The target was a PqqD family protein from Actinomycetes, possibly a single domain of it, with the sequence: MMAITTAPGVTQRMLANGHLELTCRTTNRHIECEPVAAAMWIALKQHNGDVDQAATTLSTLWETNEDDTRYDLIALAGSLCSLGMATES

Its site spanned an exposed strand edge and a neighbouring helical face. The starting minibinder had 65 residues: RLRAFYLYERLDGGLRPVNDPERIELTPEQEAEFMRYVEKAKGSDDPELMMEAFYIYFKILRRSQ

Computed backbone of the complex, before any changes:
């Protein structure tokens, strides 16, 4: 089972425009997540990085297909890992 | 499938998309509704407040689809 956690040195902050900003102190990179991506990230964190649980929560709340939601969560996790904002454990 | 998620990186020249999905724009009324939740959550570290704003964004979009 894949667990996605916040990378060391990364902080998050909700911006006035409704985006979630991830800032990595180590690399000085700044990523803005539009609200859908932000919700997926927050759901992952609420479930300790468990993609399956996050997908169940989001798909139930949004009334969307759970497998499609899981696919999107995996894609988001991969992107954030590539950007240095998350790690796979 | 869900709509593709949007990520941007802040660089010297401004925001650059990390991906390039088709964008969906809110109507002014929808944006005003979303911004009421954003106002409650901005500047907060509370994940519950943030999640409230972000979850409602998707529901607002769903009502327009």

A binder strand paired with target H30 to E34, while the binder's helices lay against target M14, P35 to A43, and the area around W62. All structures and changes in binding described here were computed, and none was measured. Each design was made from the best one so far, called the parent, and compared with it.

The first design combined R1V, Y8K and E9L. In the parent, R1 touched target D68, Y8 lay against target H19, and E9 formed a salt bridge with target R29. The replacements left the binder no more or less sticky in the prediction. The salt bridge disappeared, but K8 kept the backbone hydrogen bond to target E32, so strand pairing may have mattered more than these side chains.

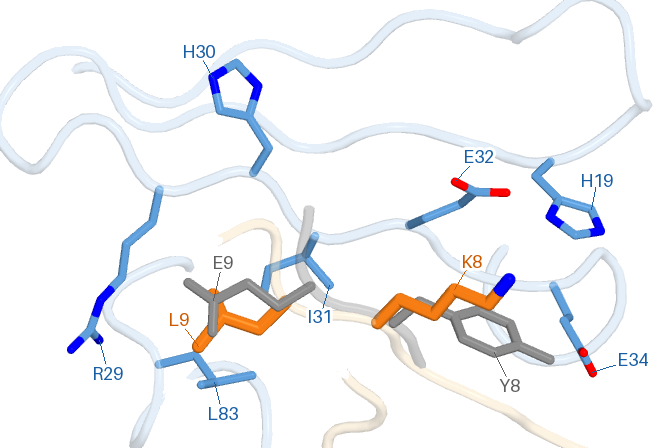
E9L and Y8K near target H19, R29 and E32, with old side chains gray, new ones orange and target residues blue. The close-ups each come from a single predicted structure, whose polar contacts are dashed; the text follows the consensus of the predictions, so the two can differ.

A4L enlarged a loop residue that had no steady contact with the target. Predicted affinity was neither gained nor lost. The leucine found no lasting partner either, which probably explained the indifference.

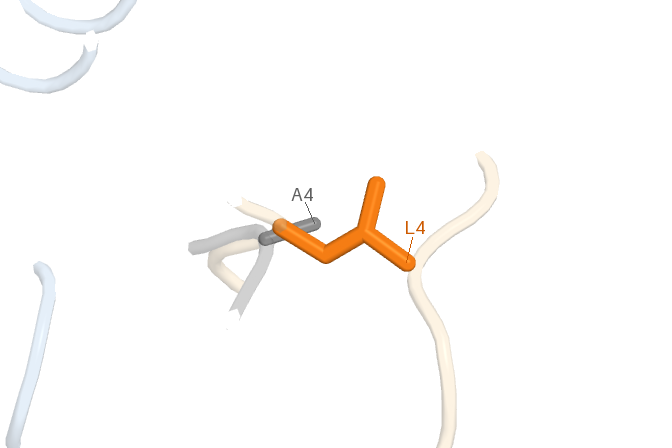
A4L, with no target residue near enough to draw.

E9W, L15Y and Y55T came together. E9 had paired with target R29, L15 had touched target E32, and Y55 had rested against target A39, L58, L61 and W62. The set was a large gain for predicted binding and became the parent. W9 lay on target I31 and L83, Y15 stayed on target E32, and T55 touched target L61 and hydrogen-bonded to target W62. A small polar residue may have fitted that helical face better, though this design alone could not apportion the credit.

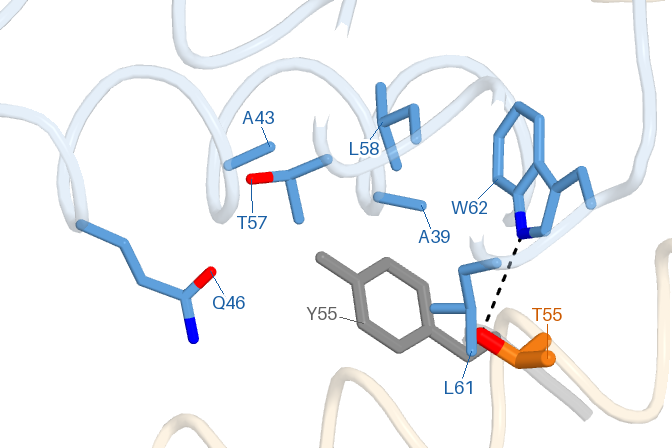
Y55T among target A39, L58, L61 and W62.

L7K, F54M and Y57K altered three hydrophobic contacts: L7 on target C33 and L76, F54 on target M14, P35, A38 and A39, and Y57 on target P35 and V36. They rendered the modelled binder far less sticky, and it could not be placed reliably on the target. Putting lysines against nonpolar surfaces was a plausible cost, as was losing the phenylalanine ring.

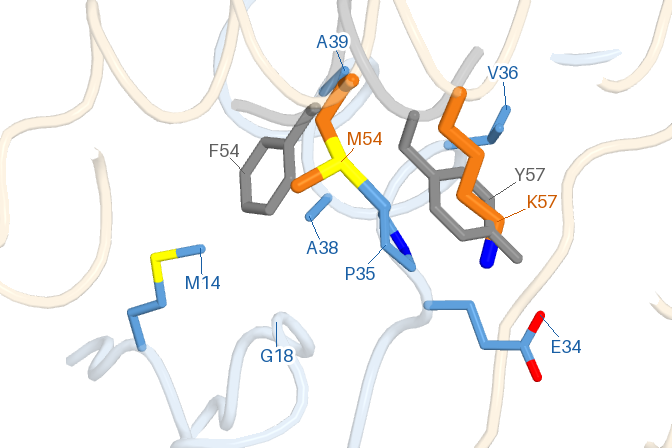
F54M and Y57K with target M14, P35, V36 and A39.

Y15L restored the original residue where tyrosine had leaned on target E32. Computed affinity neither rose nor fell. Leucine made the same contact, suggesting that the ring had added little, and the parent stayed as it was.

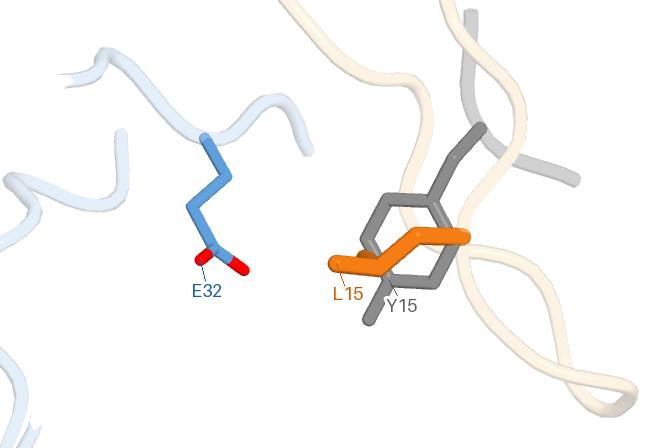
Y15L beside target E32.

The next design carried Y15N, M51L and F58A. Y15 had touched target E32, M51 had reached target A39, I42, A43 and L58, and F58 had covered target W62 and T64. This was a loss for predicted binding. N15 only grazed its partner, L51 missed target A43 and L58, A58 missed target T64, and binder T55 lost its hydrogen bond. Thinner packing across the helical face was the likely cause.

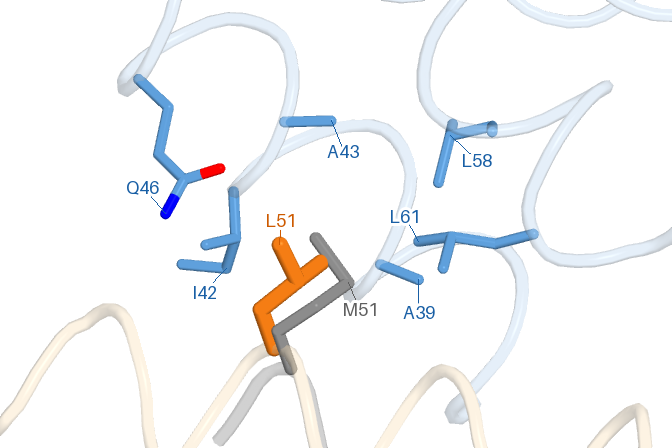
M51L near target A39, I42, A43 and L58.

F5A, K42E and R62K followed. F5 had touched a patch including target A37 and M40, K42 had brushed target M14 and A16, and R62 had hydrogen-bonded to the backbone of target W62. The binder was predicted to be about as sticky as before. It shifted on the target, leaving A5 without steady contact and breaking the backbone bond from binder Y6 to target E34. E42 met target A16 and K62 bonded to the backbone of target W62 and E63, perhaps in compensation.

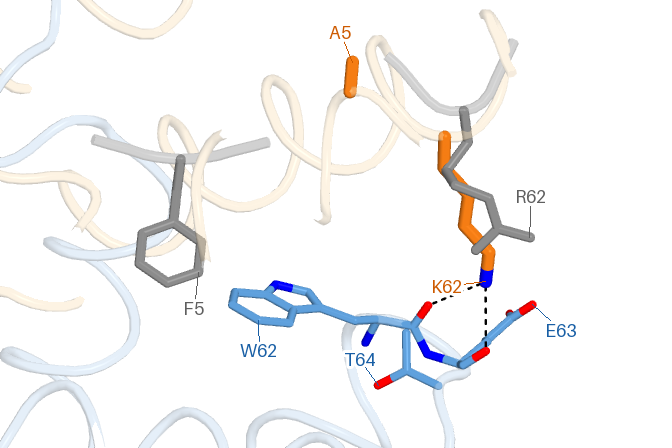
F5A and R62K, with the old binder laid onto the new pose and target W62, E63 and T64 drawn.

T55F, Y57F and R62T all fell in the binder's second helix. T55 and R62 had hydrogen-bonded to target W62, and Y57 had covered target P35 and V36. As a result, much predicted affinity was lost. F57 kept its contacts, but both hydrogen bonds vanished. F55 spread over target A39, L58, L61 and W62 while binder M51 lost target A39, A43 and L58, suggesting that the ring crowded its neighbour.

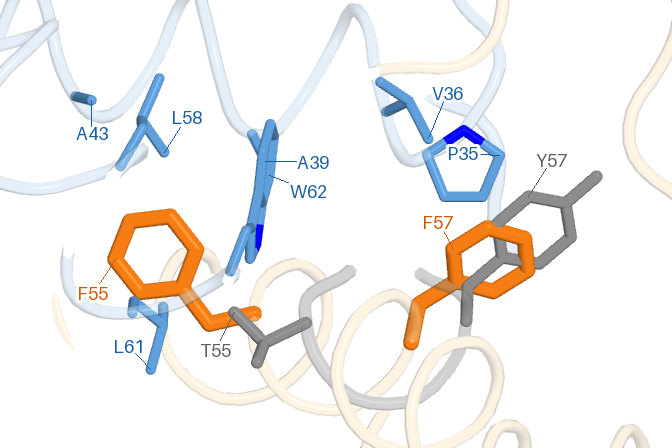
T55F and Y57F against target P35, V36, L58, L61 and W62.

A41I added bulk to the binder's first helix, where alanine sat against target M14. It was a loss for modelled binding. Isoleucine touched the same methionine, so the contacts gave no clear explanation, although the space may have been too tight for a branched side chain.

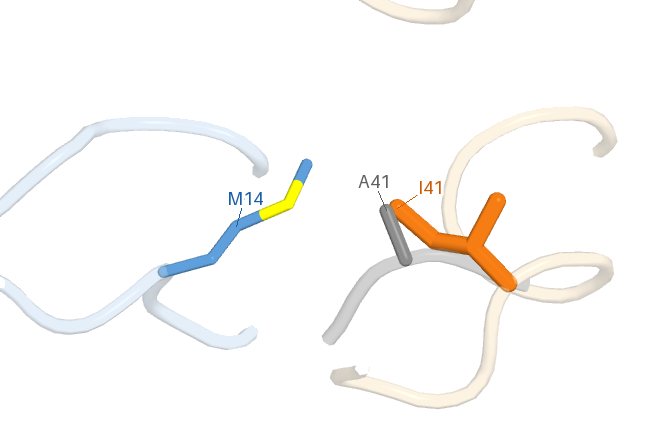
A41I beside target M14.

A4L, W9E and Y15L were then combined. A4 had grazed target E34, W9 had lain on target I31 and L83, and Y15 on target E32. The replacements made the binder stickier in the prediction, and this design became the parent. L4 brushed target V36, L15 kept its partner, and salt bridges returned from E9 to target R29 and from binder R10 to target E32. Those charge pairs probably helped. With positions 9 and 15 restored, and A4L neutral alone, Y55T stood as the likely source of the earlier large gain.

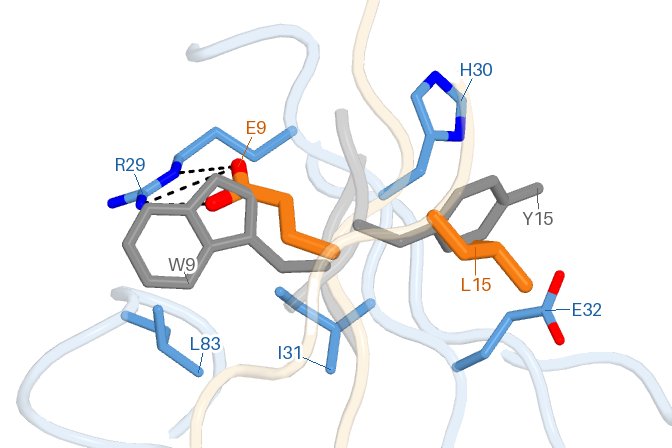
W9E and Y15L near target R29, I31, E32 and L83.

Another design made L2N, F5N and R23K. L2 had touched target T64 and D72, F5 had touched target A37, M40, A75 and L76, and R23 had skimmed target E34. Predicted affinity was essentially unchanged. N2 and K23 made little or no contact, while N5 kept most of the ring's partners, suggesting that these loop positions did not need large hydrophobic residues.

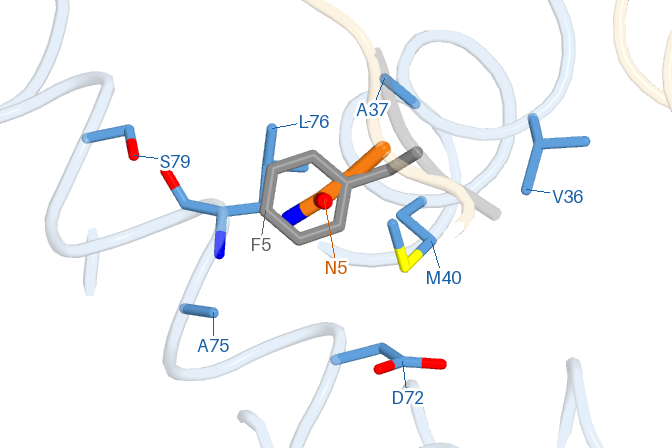
F5N near target A37, M40, A75 and L76.

F58Y added a hydroxyl to the ring lying on target W62 and T64. It was binding-neutral in the model. Tyrosine lost the threonine contact but stayed on the tryptophan, apparently the more important partner.

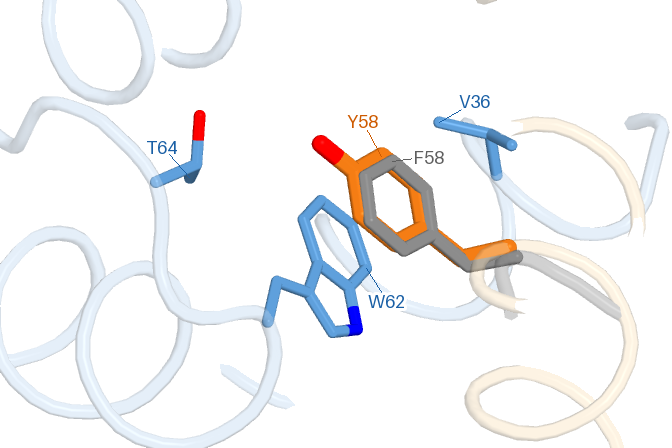
F58Y beside target V36, W62 and T64.

L4A, M35F and F54M came next. L4 had brushed target V36, M35 had touched target N17, and F54 had nestled among target M14, P35, A38 and A39. The modelled binder became far less sticky. A4 made no steady contact and F35 stayed on its partner, but M54 lost target M14 and A38, and binder V38 and A41 also left that methionine. Disruption around position 54 seemed the likeliest cause, though it was not isolated here.

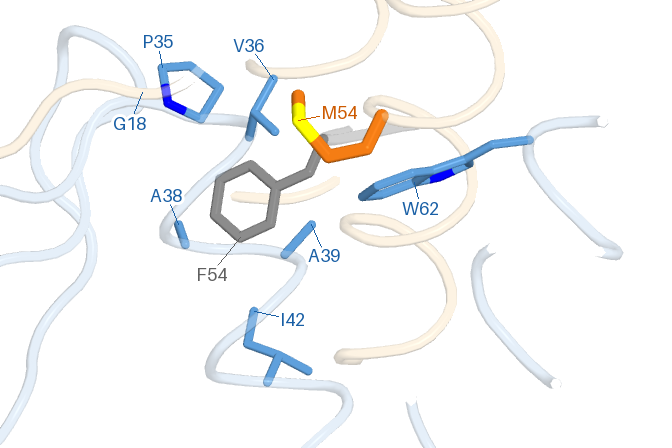
F54M near target P35, A38 and A39.

P47F, M51F and Y57M reshaped the second helix. P47 had skimmed target I42 and Q46, M51 had lain among target A39, I42, A43 and L58, and Y57 on target P35 and V36. Computed affinity was lost. F47 made only glancing contacts, F51 added target L61, and M57 gave up target V36. The extra bulk may have fitted poorly, or the tyrosine ring may have been missed.

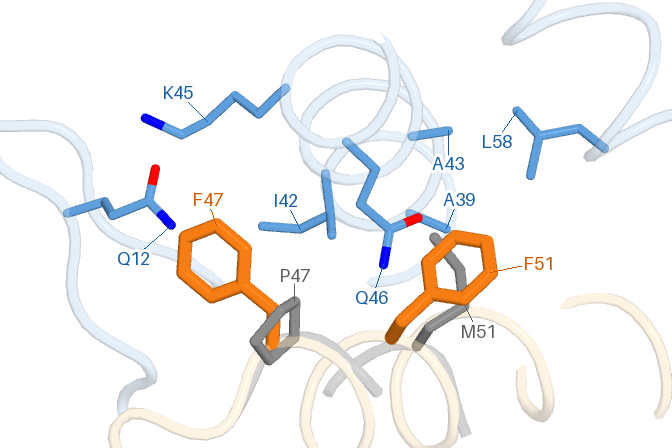
M51F and P47F near target A39, I42, Q46 and L58.

F54L alone replaced the ring among target M14, P35, A38 and A39. It was a large loss for predicted binding. Leucine reached the same residues, yet binder V38 and A41 again parted from target M14. The broad, flat ring probably organised this cluster in a way that neither leucine nor methionine could.

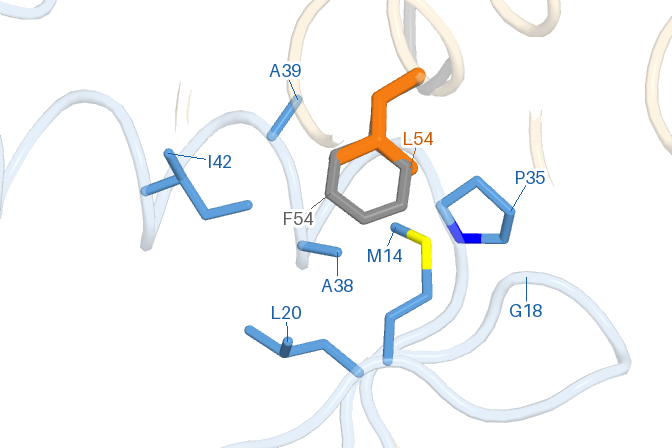
F54L among target M14, P35, A38 and A39.

L15V, V18I and Y57F were made together. L15 had touched target E32, V18 target L83, and Y57 target P35 and V36. They rendered the binder less sticky in the model. I18 and F57 kept their contacts, whereas V15 fell short of the target. Either that gap or the missing tyrosine hydroxyl could have been responsible.

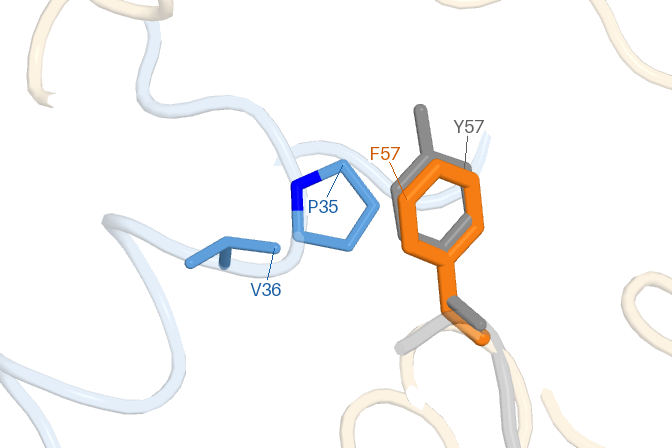
Y57F against target P35 and V36.

L15A, A53L and F58G changed residues that had, respectively, touched target E32, grazed target M14, and covered target W62 and T64. Predicted affinity fell as a result. L53 settled on the methionine, but A15 lost contact and G58 scarcely reached the tryptophan. Uncovering that ring may have been costly, and glycine also tends to destabilise helices.

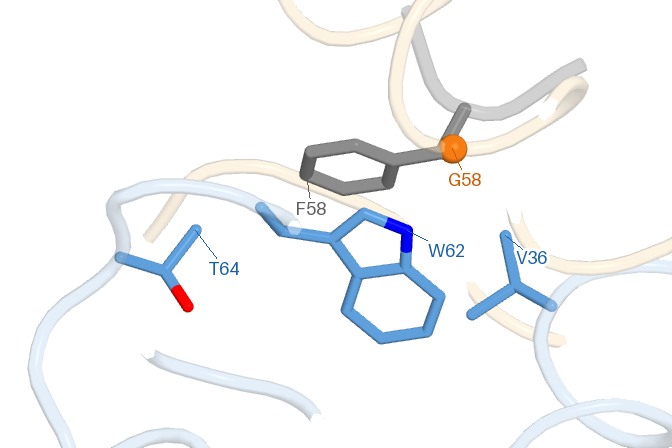
F58G near target V36, W62 and T64.

F5A, now alone, trimmed the loop residue lying on target A37, M40, A75 and L76. It was a gain for predicted binding and was carried forward. Alanine retained target A37 and M40, and binder L7 gained target L80, so the strand may have settled more closely. Earlier designs with alanine or asparagine here had been neutral, possibly because of their accompanying replacements or, for alanine, a different parent.

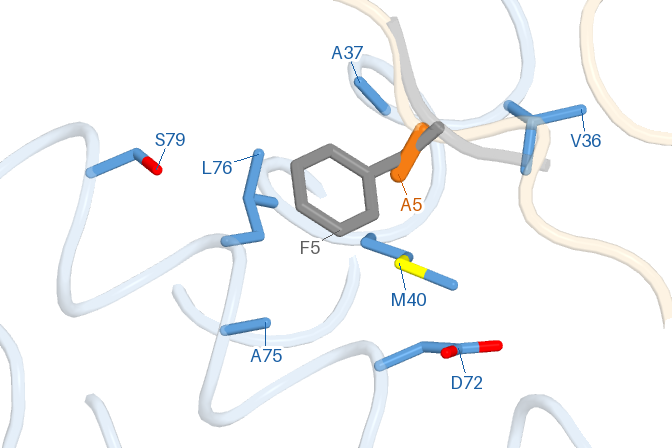
F5A near target A37, M40, A75 and L76.

That design was the best overall. It differed from the start by A4L, F5A and Y55T and was predicted to bind far better: RLRLAYLYERLDGGLRPVNDPERIELTPEQEAEFMRYVEKAKGSDDPELMMEAFTIYFKILRRSQ

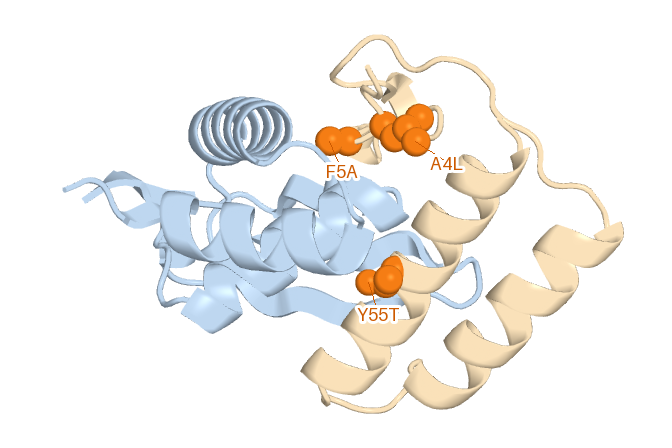
The whole final complex, with the target pale blue, the binder pale orange and side chains that differ from the start as orange spheres.

Taken together, the predictions favored a binder that paired a strand with target H30 to E34 and fitted its helices closely to the adjoining nonpolar face. The clearest preferences were phenylalanine at binder position 54 and alanine at 41, both against target M14, and a small polar threonine at 55 beside target W62. Combined replacements pointed less firmly to flexible methionine at 51, tyrosine at 57 and an aromatic ring at 58. Around the strand, the models favored alanine at 5 and probably a hydrophobic residue at 7, leucine or tyrosine at 15, and glutamate at 9 and arginine at 10 facing target R29 and E32. They argued against aliphatic substitutes at 54, large rings at 55, added bulk at 41 and, tentatively, lysines on the nonpolar patches or very small residues at 58.